Biochemist: What is the target, and where is the site?

Structural biologist: It is an *Ornithobacterium rhinotracheale* protein containing a type I restriction enzyme HsdR N-terminal domain. The site combines a helical face with neighbouring strands and loops. All structures and binding outcomes here are computed, not measured.

Biochemist: The target reads: MLTPEEWVRQHVLQFLVRSLNYRPESIGTEIPVKINGLPQRADCIVYQKAQPFILCECKKPEVKITQKTMNQILRYNQEICAPWIYLTNGIQHIVAQWHDGEIQFQPFLPENSI

The starting binder, a 71-residue miniprotein, reads: MLNIIEKTLKEIFREFEKTIENIPSEEEVKKALRELGRPRQVTDWVAQFLEFLAKSKDEEFKRAIIEKVQQ

Co-folded model of the target and the binder:
């Protein structure tokens, strides 16, 4: 019933809520954004204090996570400005944090402490 | 979470003989991963992933996922 990508997205949403304690109402899906003037949609944004906190991009499992896929989420984040980004195909996982204008790869996602 | 989750999934499927009919339960996975000392986010992700996979009715999709993990 679910497409491969939606299957991954549903798993990510469950993980954010059940394991990291984010509230479902603080997670937006299919968020409109403009990249170079063209309308696009971000897969998932976790908000904290009404601000973007984690930008999540979910790919179907067949898609290999590469520098190209990483560059795409970085472009989306130029408009969204979330301090954390998360890129996954359900098997491979990349977590990164913006710190002092530089991206730093991290081993884990931040848990909701609010 | 870079390669830890993928490596953990490969270890689990090797332990349970690499078939879709042997996808372990969430409780079995959490117990095994706790004994291996894996971090909580890894343990939770893997257990939830495998439960999600086991509940899927799409056998072709499940096989594709298992094959992708085992690559």
């Amino acid at each position: 019933m679910l497409t491969p990508e939606e299957w991954v997205r549903q798993h990510v949403l469950q993980f954010l809520v059940r394991s990291l304690n984010y509230r479902p109402e603080s997670i937006g899906t299919e968020i409109p954004v403009k990249i170079n003037g063209l309308p696009q949609r971000a897969d998932c944004i976790v908000y904290q204090k009404a601000q973007p906190f984690i930008l999540c991009e979910c790919k179907k499992p067949e898609v290999k996570i590469t520098q190209k896929t990483m560059n795409q989420i970085l472009r989306y984040n130029q408009e969204i400005c979330a301090p954390w980004i998360y890129l996954t195909n359900g098997i491979q996982h990349i977590v990164a944090q913006w710190h002092d204008g530089e991206i730093q790869f991290q081993p884990f996602l931040p848990e909701n402490s609010i | 979470m870079l390669n830890i989750i993928e490596k953990t999934l490969k270890e689990i499927f090797r332990e349970f003989e690499k078939t879709i009919e042997n996808i372990p339960s969430e409780e079995e996975v959490k117990k095994a991963l706790r004994e291996l000392g894996r971090p909580r986010q890894v343990t939770d992700w893997v257990a939830q992933f495998l439960e999600f996979l086991a509940k899927s009715k799409d056998e072709e999709f499940k096989r594709a996922i298992i094959e992708k993990v085992q690559q």

How do they meet?

Structural biologist: In the model, binder helix 3 lies along target Trp7, His11, Phe15 and Ser19, while helices 1 and 4 flank target Ile91. Each mutant builds on the running best and is compared with it.

Biochemist: Is p.Asp44Glu/p.Ala64Arg harmful or helpful to the complex?

Structural biologist: Helpful, by prediction, so it becomes the running best. On helix 3, Glu44 keeps the aspartate's hydrogen bond to target Ser19. On helix 4, Arg64 reaches where alanine cannot, forming a salt bridge with target Glu62. Binder Trp45 also gains a hydrogen bond to the target's Gly90 backbone. The charge pairing plausibly helps, but neither substitution is tested alone.

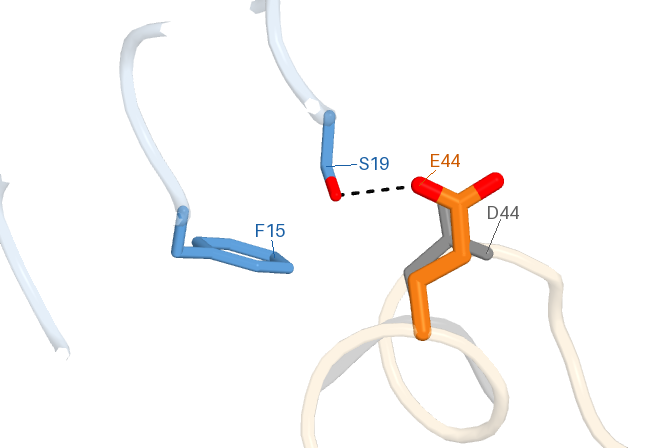
The p.Asp44Glu substitution beside target Phe15 and Ser19, with the old side chain gray, the new one orange and target residues blue. Throughout, dashed lines are the polar contacts of just the one model drawn; the text follows the consensus of the predictions, so the two can differ.

Biochemist: Does p.Leu2Ile/p.Glu44Asp/p.Phe52Thr leave binding unchanged?

Structural biologist: Yes, predicted binding is about level, and the running best stays. Near the binder's N-terminus, Ile2 loses leucine's snug fit against target His93, Val95, Pro107 and Phe108. Asp44 still bonds to target Ser19. On helix 3, Thr52 keeps target His11 but gives up the phenylalanine's contacts with Trp7, Gln10 and Gln14. These losses cost surprisingly little.

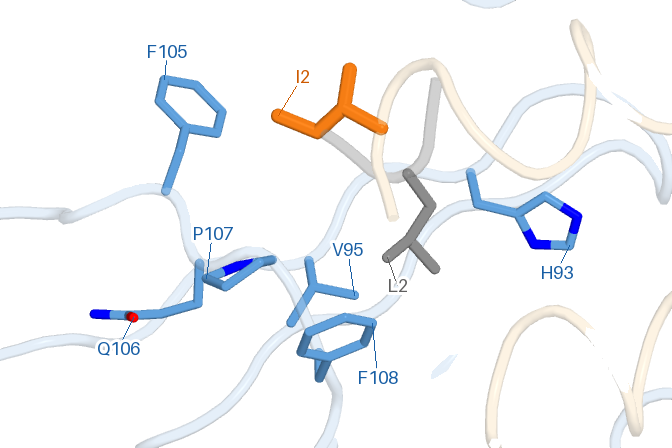
The p.Leu2Ile substitution near target His93, Val95, Pro107 and Phe108.

Biochemist: Could p.Ile5Ala/p.Glu6Ser boost affinity?

Structural biologist: No, predicted affinity drops sharply. Both helix 1 side chains shrink: Ala5 loses isoleucine's contact with target His93, and Ser6 only grazes target Ile91, which glutamate rests against. Short side chains probably leave this strand edge poorly covered.

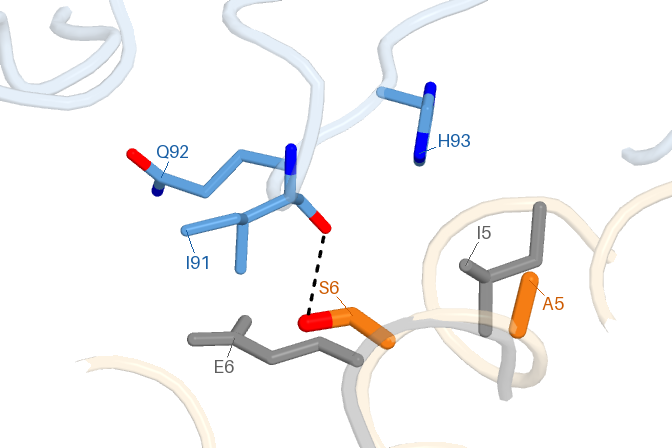
The p.Ile5Ala/p.Glu6Ser substitutions beside target Ile91, Gln92 and His93.

Biochemist: With p.Gln41Ser/p.Gln48Met, does the binder hold on any differently?

Structural biologist: Yes, it is predicted to lose much of its hold, with no reliable placement. On helix 3, Gln41 normally nestles among target Phe15, Leu20 and Phe108 and hydrogen-bonds to the Leu109 backbone, while Gln48 bonds to target Gln14 and Ser19. Serine is probably too short, and methionine lacks the amide.

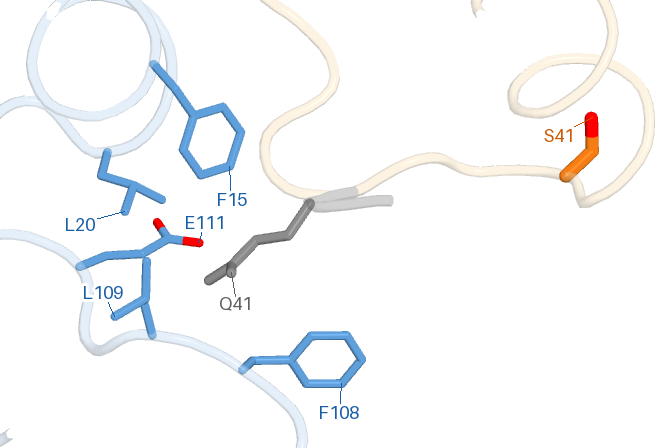
The p.Gln41Ser substitution laid onto the earlier pose, near target Phe15, Leu20, Phe108 and Leu109.

Biochemist: Is binding gained or reduced with p.Pro39Leu/p.Arg64Asp?

Structural biologist: Greatly reduced, the prediction says, and the docking becomes uncertain. Binder Pro39 touches target Phe108 from the loop before helix 3, which leucine may loosen. Asp64 replaces the salt-bridge partner of target Glu62 with a like charge, inviting repulsion.

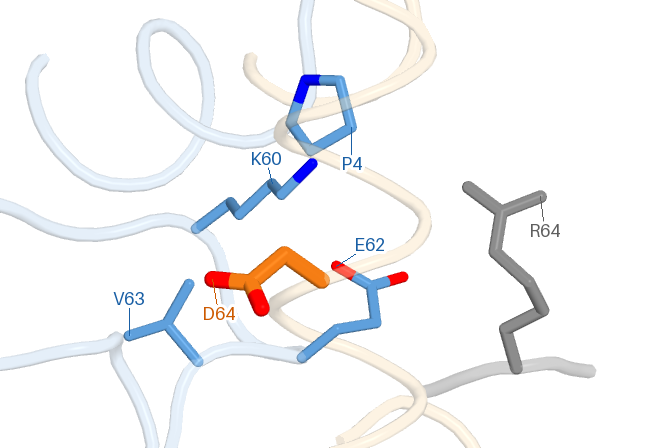
The p.Arg64Asp substitution laid onto the earlier pose, near target Lys60 and Glu62.

Biochemist: Does p.Met1Thr/p.Pro39Trp harm or help?

Structural biologist: It does severe predicted harm, leaving no trustworthy arrangement. The binder's terminal Met1 only brushes target His93, Gln106 and Pro107, so suspicion falls on again replacing the rigid proline beside target Phe108. Neither proline substitution occurs alone, however.

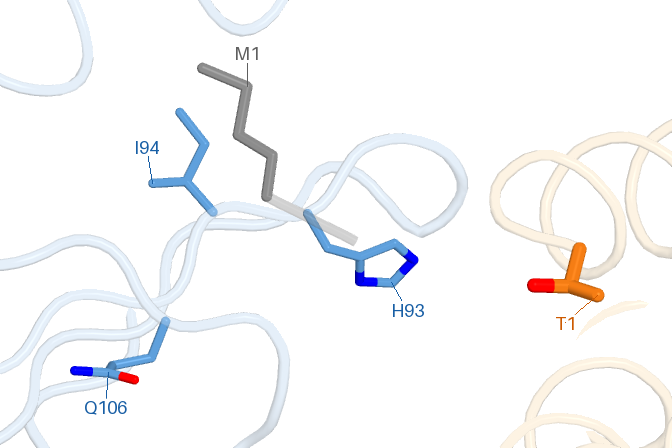
The p.Met1Thr substitution laid onto the earlier pose, near target His93, Ile94 and Gln106.

Biochemist: Is binding the same with p.Ile5Thr/p.Glu6Tyr?

Structural biologist: No, predicted binding goes down. Thr5 and Tyr6 still meet target His93 and Ile91, respectively, though binder Phe49 loses target Gly90. Keeping the helix 1 contacts may explain why this costs less than alanine and serine, but the contacts do not clearly explain the decline.

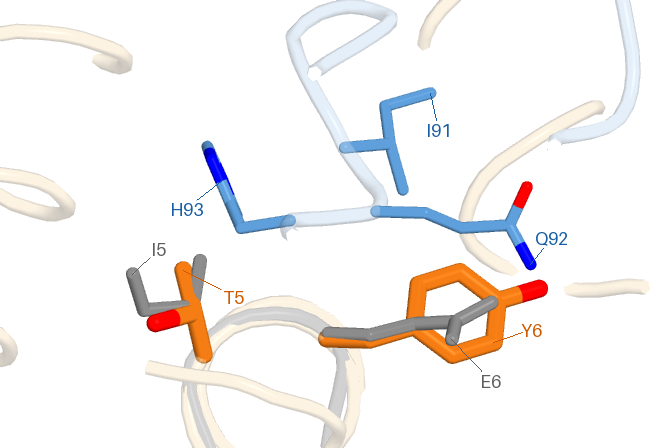
The p.Ile5Thr/p.Glu6Tyr substitutions beside target Ile91, Gln92 and His93.

Biochemist: Might p.Leu9Phe/p.Phe52Tyr raise affinity?

Structural biologist: No, expected affinity falls steeply, and the model cannot place the binder with confidence. Leu9 on helix 1 has no stable target contact here, so a ring might disturb the binder's own packing. Tyr52 adds a hydroxyl where phenylalanine lies against target Trp7, Gln10, His11 and Gln14. Since threonine appears tolerated there, crowding is a possible explanation.

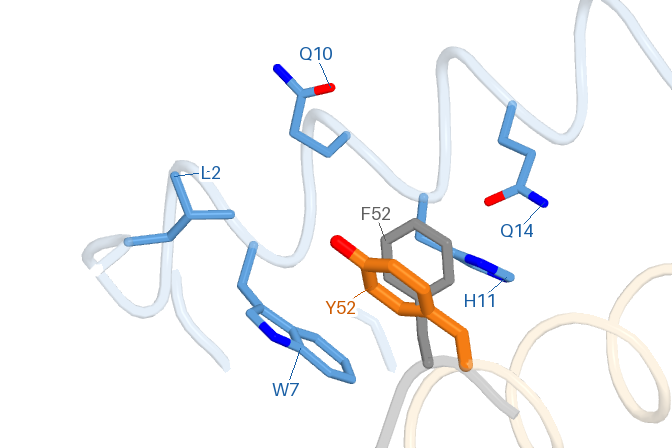
The p.Phe52Tyr substitution near target Trp7, Gln10, His11 and Gln14.

Biochemist: Does p.Gln41Asn/p.Gln48Asn/p.Asp58Ser alter the binder's grip?

Structural biologist: Yes, the predicted grip is far weaker, with no dependable binding mode. Asparagine keeps each amide but is one carbon shorter, perhaps too short to reach the target's Leu109 backbone from binder position 41, or Gln14 and Ser19 from position 48. The binder's loop residue Asp58 only skims target Met1, making it a less likely cause.

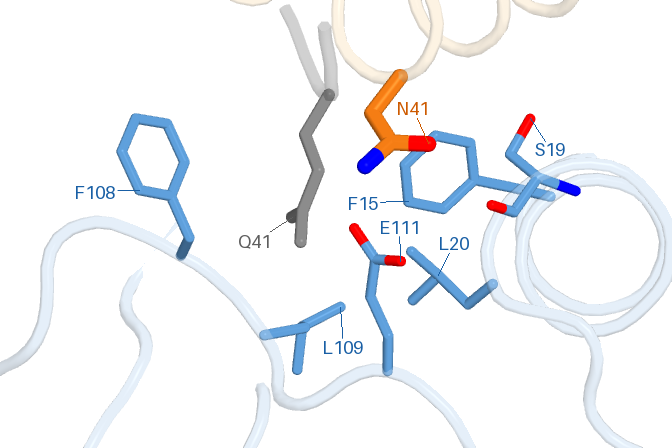
The p.Gln41Asn substitution laid onto the earlier pose, near target Phe15, Leu20, Phe108 and Leu109.

Biochemist: Does p.Glu21Gly/p.Leu50Ala gain or lose binding?

Structural biologist: It gains predicted binding and becomes the running best. Neither binder position, 21 in a loop or 50 on helix 3, steadily touches the target before or after. Binder Gln48 newly leans on target His11. Smaller side chains may let the binder settle differently, but the contacts explain little.

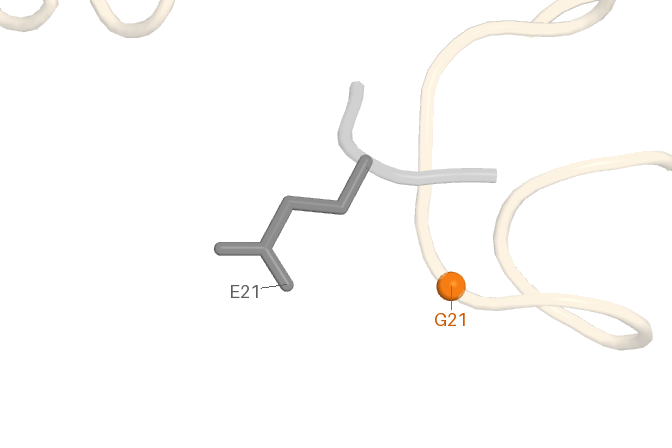
The p.Glu21Gly substitution, with the old binder laid onto the new pose and no target residue close enough to draw.

Biochemist: Is p.Lys18Val/p.Ile20Lys/p.Ser56Leu helpful or harmful?

Structural biologist: Helpful in the model, and it is carried forward as the running best. All lie in binder loops, and positions 18 and 20 remain out of contact. Leu56, unlike serine, rests against target Trp7. Binder Ile65 shifts from target Pro61 to that ring as binder Leu53 withdraws. Nonpolar cover suits an indole, though the other substitutions may contribute.

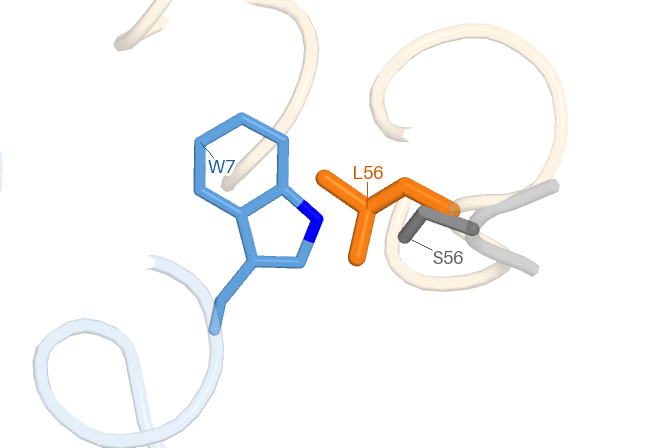
The p.Ser56Leu substitution beside target Trp7.

Biochemist: Does binding stay level with p.Phe49Gly/p.Phe61Tyr?

Structural biologist: No, predicted binding plunges and the binder shifts. Phe49 on helix 3 spans target Trp7, His11, Gly90 and Ile91, whereas glycine hardly reaches His11. On helix 4, Tyr61 loses the phenylalanine's contacts with target Pro4, Trp7 and Pro61. Removing one ring and making another more polar probably disrupts this hydrophobic cluster.

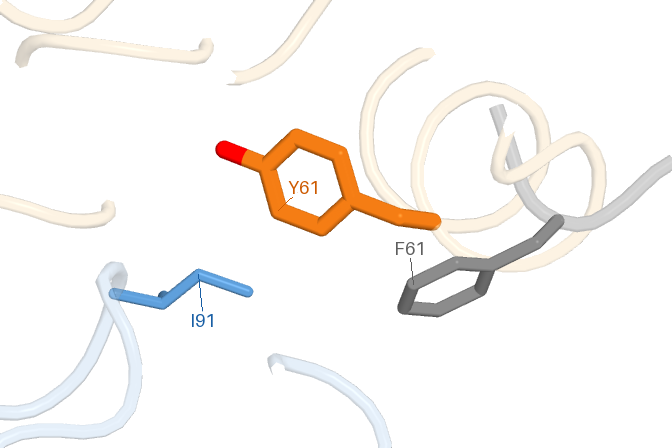
The p.Phe61Tyr substitution near target Ile91, with the old binder laid onto the new pose.

Biochemist: Could p.Leu9Ala/p.Ile65Glu strengthen binding?

Structural biologist: No, it likely weakens binding drastically, and no convincing pose emerges. In the running best, binder Leu9 now touches target Ile91, and Ile65 on helix 4 meets target Trp7. Alanine removes nonpolar bulk and glutamate brings charge to an aromatic surface; either could be costly.

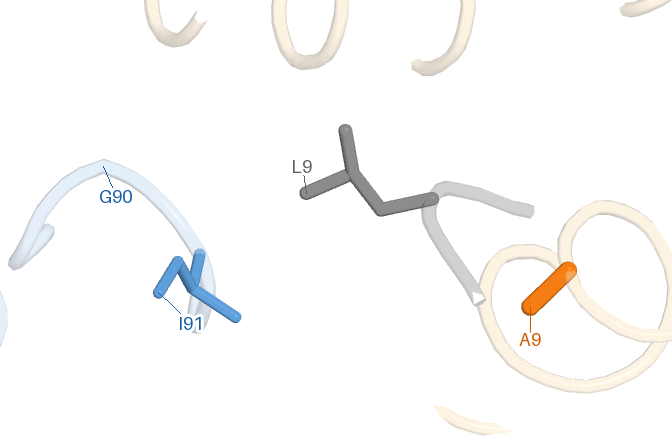
The p.Leu9Ala substitution laid onto the earlier pose, near target Gly90 and Ile91.

Biochemist: Does the binder hold on differently with p.Glu26Trp/p.Leu53Ile?

Structural biologist: Yes, its predicted hold loosens. On helix 2, Trp26 trades glutamate's salt bridge with target Arg18 for a glancing contact. Ile53 on helix 3 meets target Trp7 more closely than leucine does, but binder Gln48 exchanges its bond to target Ser19 for bonds to His11. The lost charge pairing may outweigh the added packing.

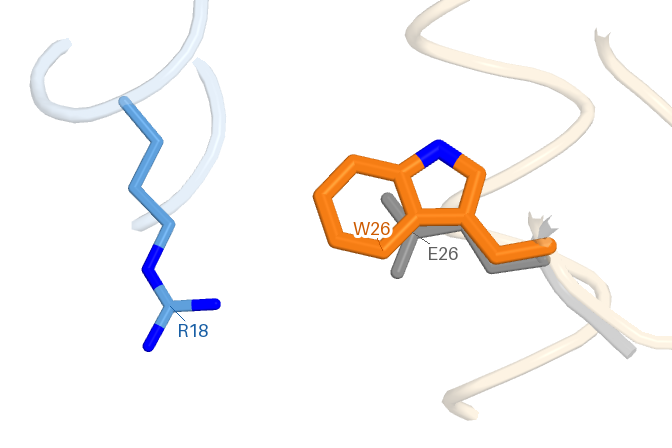
The p.Glu26Trp substitution beside target Arg18.

Biochemist: Is binding gained or reduced with p.Trp45Gln/p.Gln48Trp?

Structural biologist: Reduced, by prediction. Trp45, central on helix 3, fits among target His11, Val12, Phe15, Gly90 and His93, hydrogen-bonding to His93 and the Gly90 backbone. Glutamine keeps only Phe15 and adds a bond to target Tyr86. Trp48 covers the target helix and bonds to its His11 backbone, but forfeits the bonds to Gln14 and Ser19. Binder Glu51 also loses its salt bridge with target Arg18. The relocated ring apparently cannot compensate.

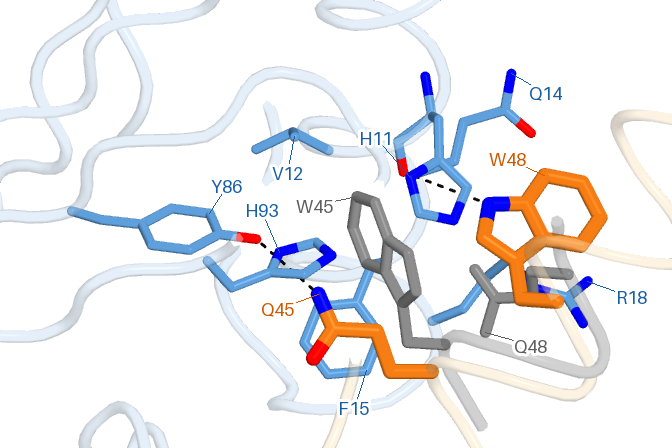
The p.Trp45Gln/p.Gln48Trp substitutions among target His11, Gln14, Phe15, Tyr86 and His93.

Biochemist: Does p.Leu9Asn/p.Glu51Met help or harm?

Structural biologist: It harms predicted binding. Polar Asn9 loses leucine's contact with target Ile91, and uncharged Met51 on helix 3 cannot keep the salt bridge with target Arg18. Binder Trp45 also slips from target Gly90. Any of these could contribute.

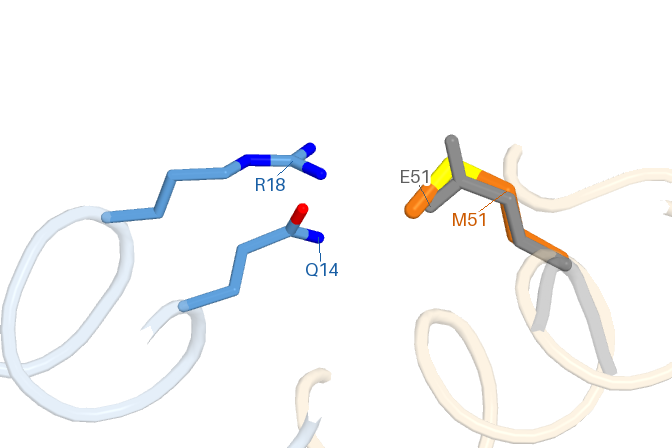
The p.Glu51Met substitution near target Gln14 and Arg18.

Biochemist: Which design is best overall?

Structural biologist: The one carrying p.Lys18Val/p.Ile20Lys/p.Glu21Gly/p.Asp44Glu/p.Leu50Ala/p.Ser56Leu/p.Ala64Arg. It is predicted to bind far better than the start, with a confidently modelled interface.

Its sequence is: MLNIIEKTLKEIFREFEVTKGNIPSEEEVKKALRELGRPRQVTEWVAQFAEFLAKLKDEEFKRRIIEKVQQ

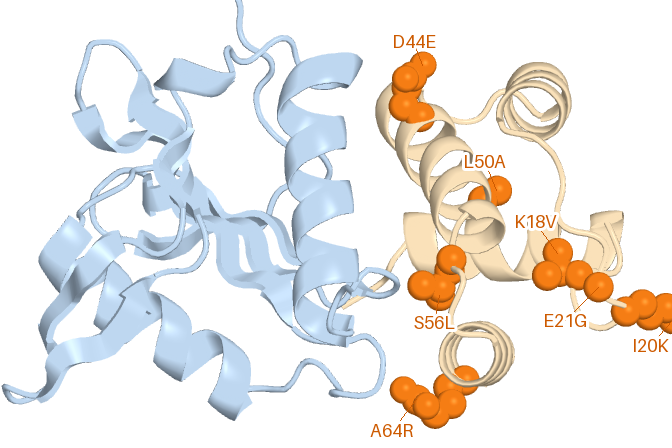
The final complex, with the target pale blue, the binder pale orange and side chains that differ from the start as orange spheres.

Biochemist: What does this target want from a binder?

Structural biologist: With the caveat that substitutions come in groups, the predictions favor a helix 3 carrying Trp45 and Phe49 against the target's His11 and Gly90 region, flanked by full-length glutamines at 41 and 48 and preceded by Pro39. They favor nonpolar Leu56, Phe61 and Ile65 around target Trp7, and binder Ile5, Glu6 and Leu9 against target His93 and Ile91. At the rim, they favor binder Glu26 and Glu51 facing target Arg18, and Arg64 facing target Glu62. Binder positions 2 and 44 appear more forgiving, as does a smaller residue at 52.

They argue against shortening the glutamines or the helix 1 contacts, replacing the proline, removing the central rings, adding hydroxyls or charge around target Trp7, and neutralizing or reversing the paired charges.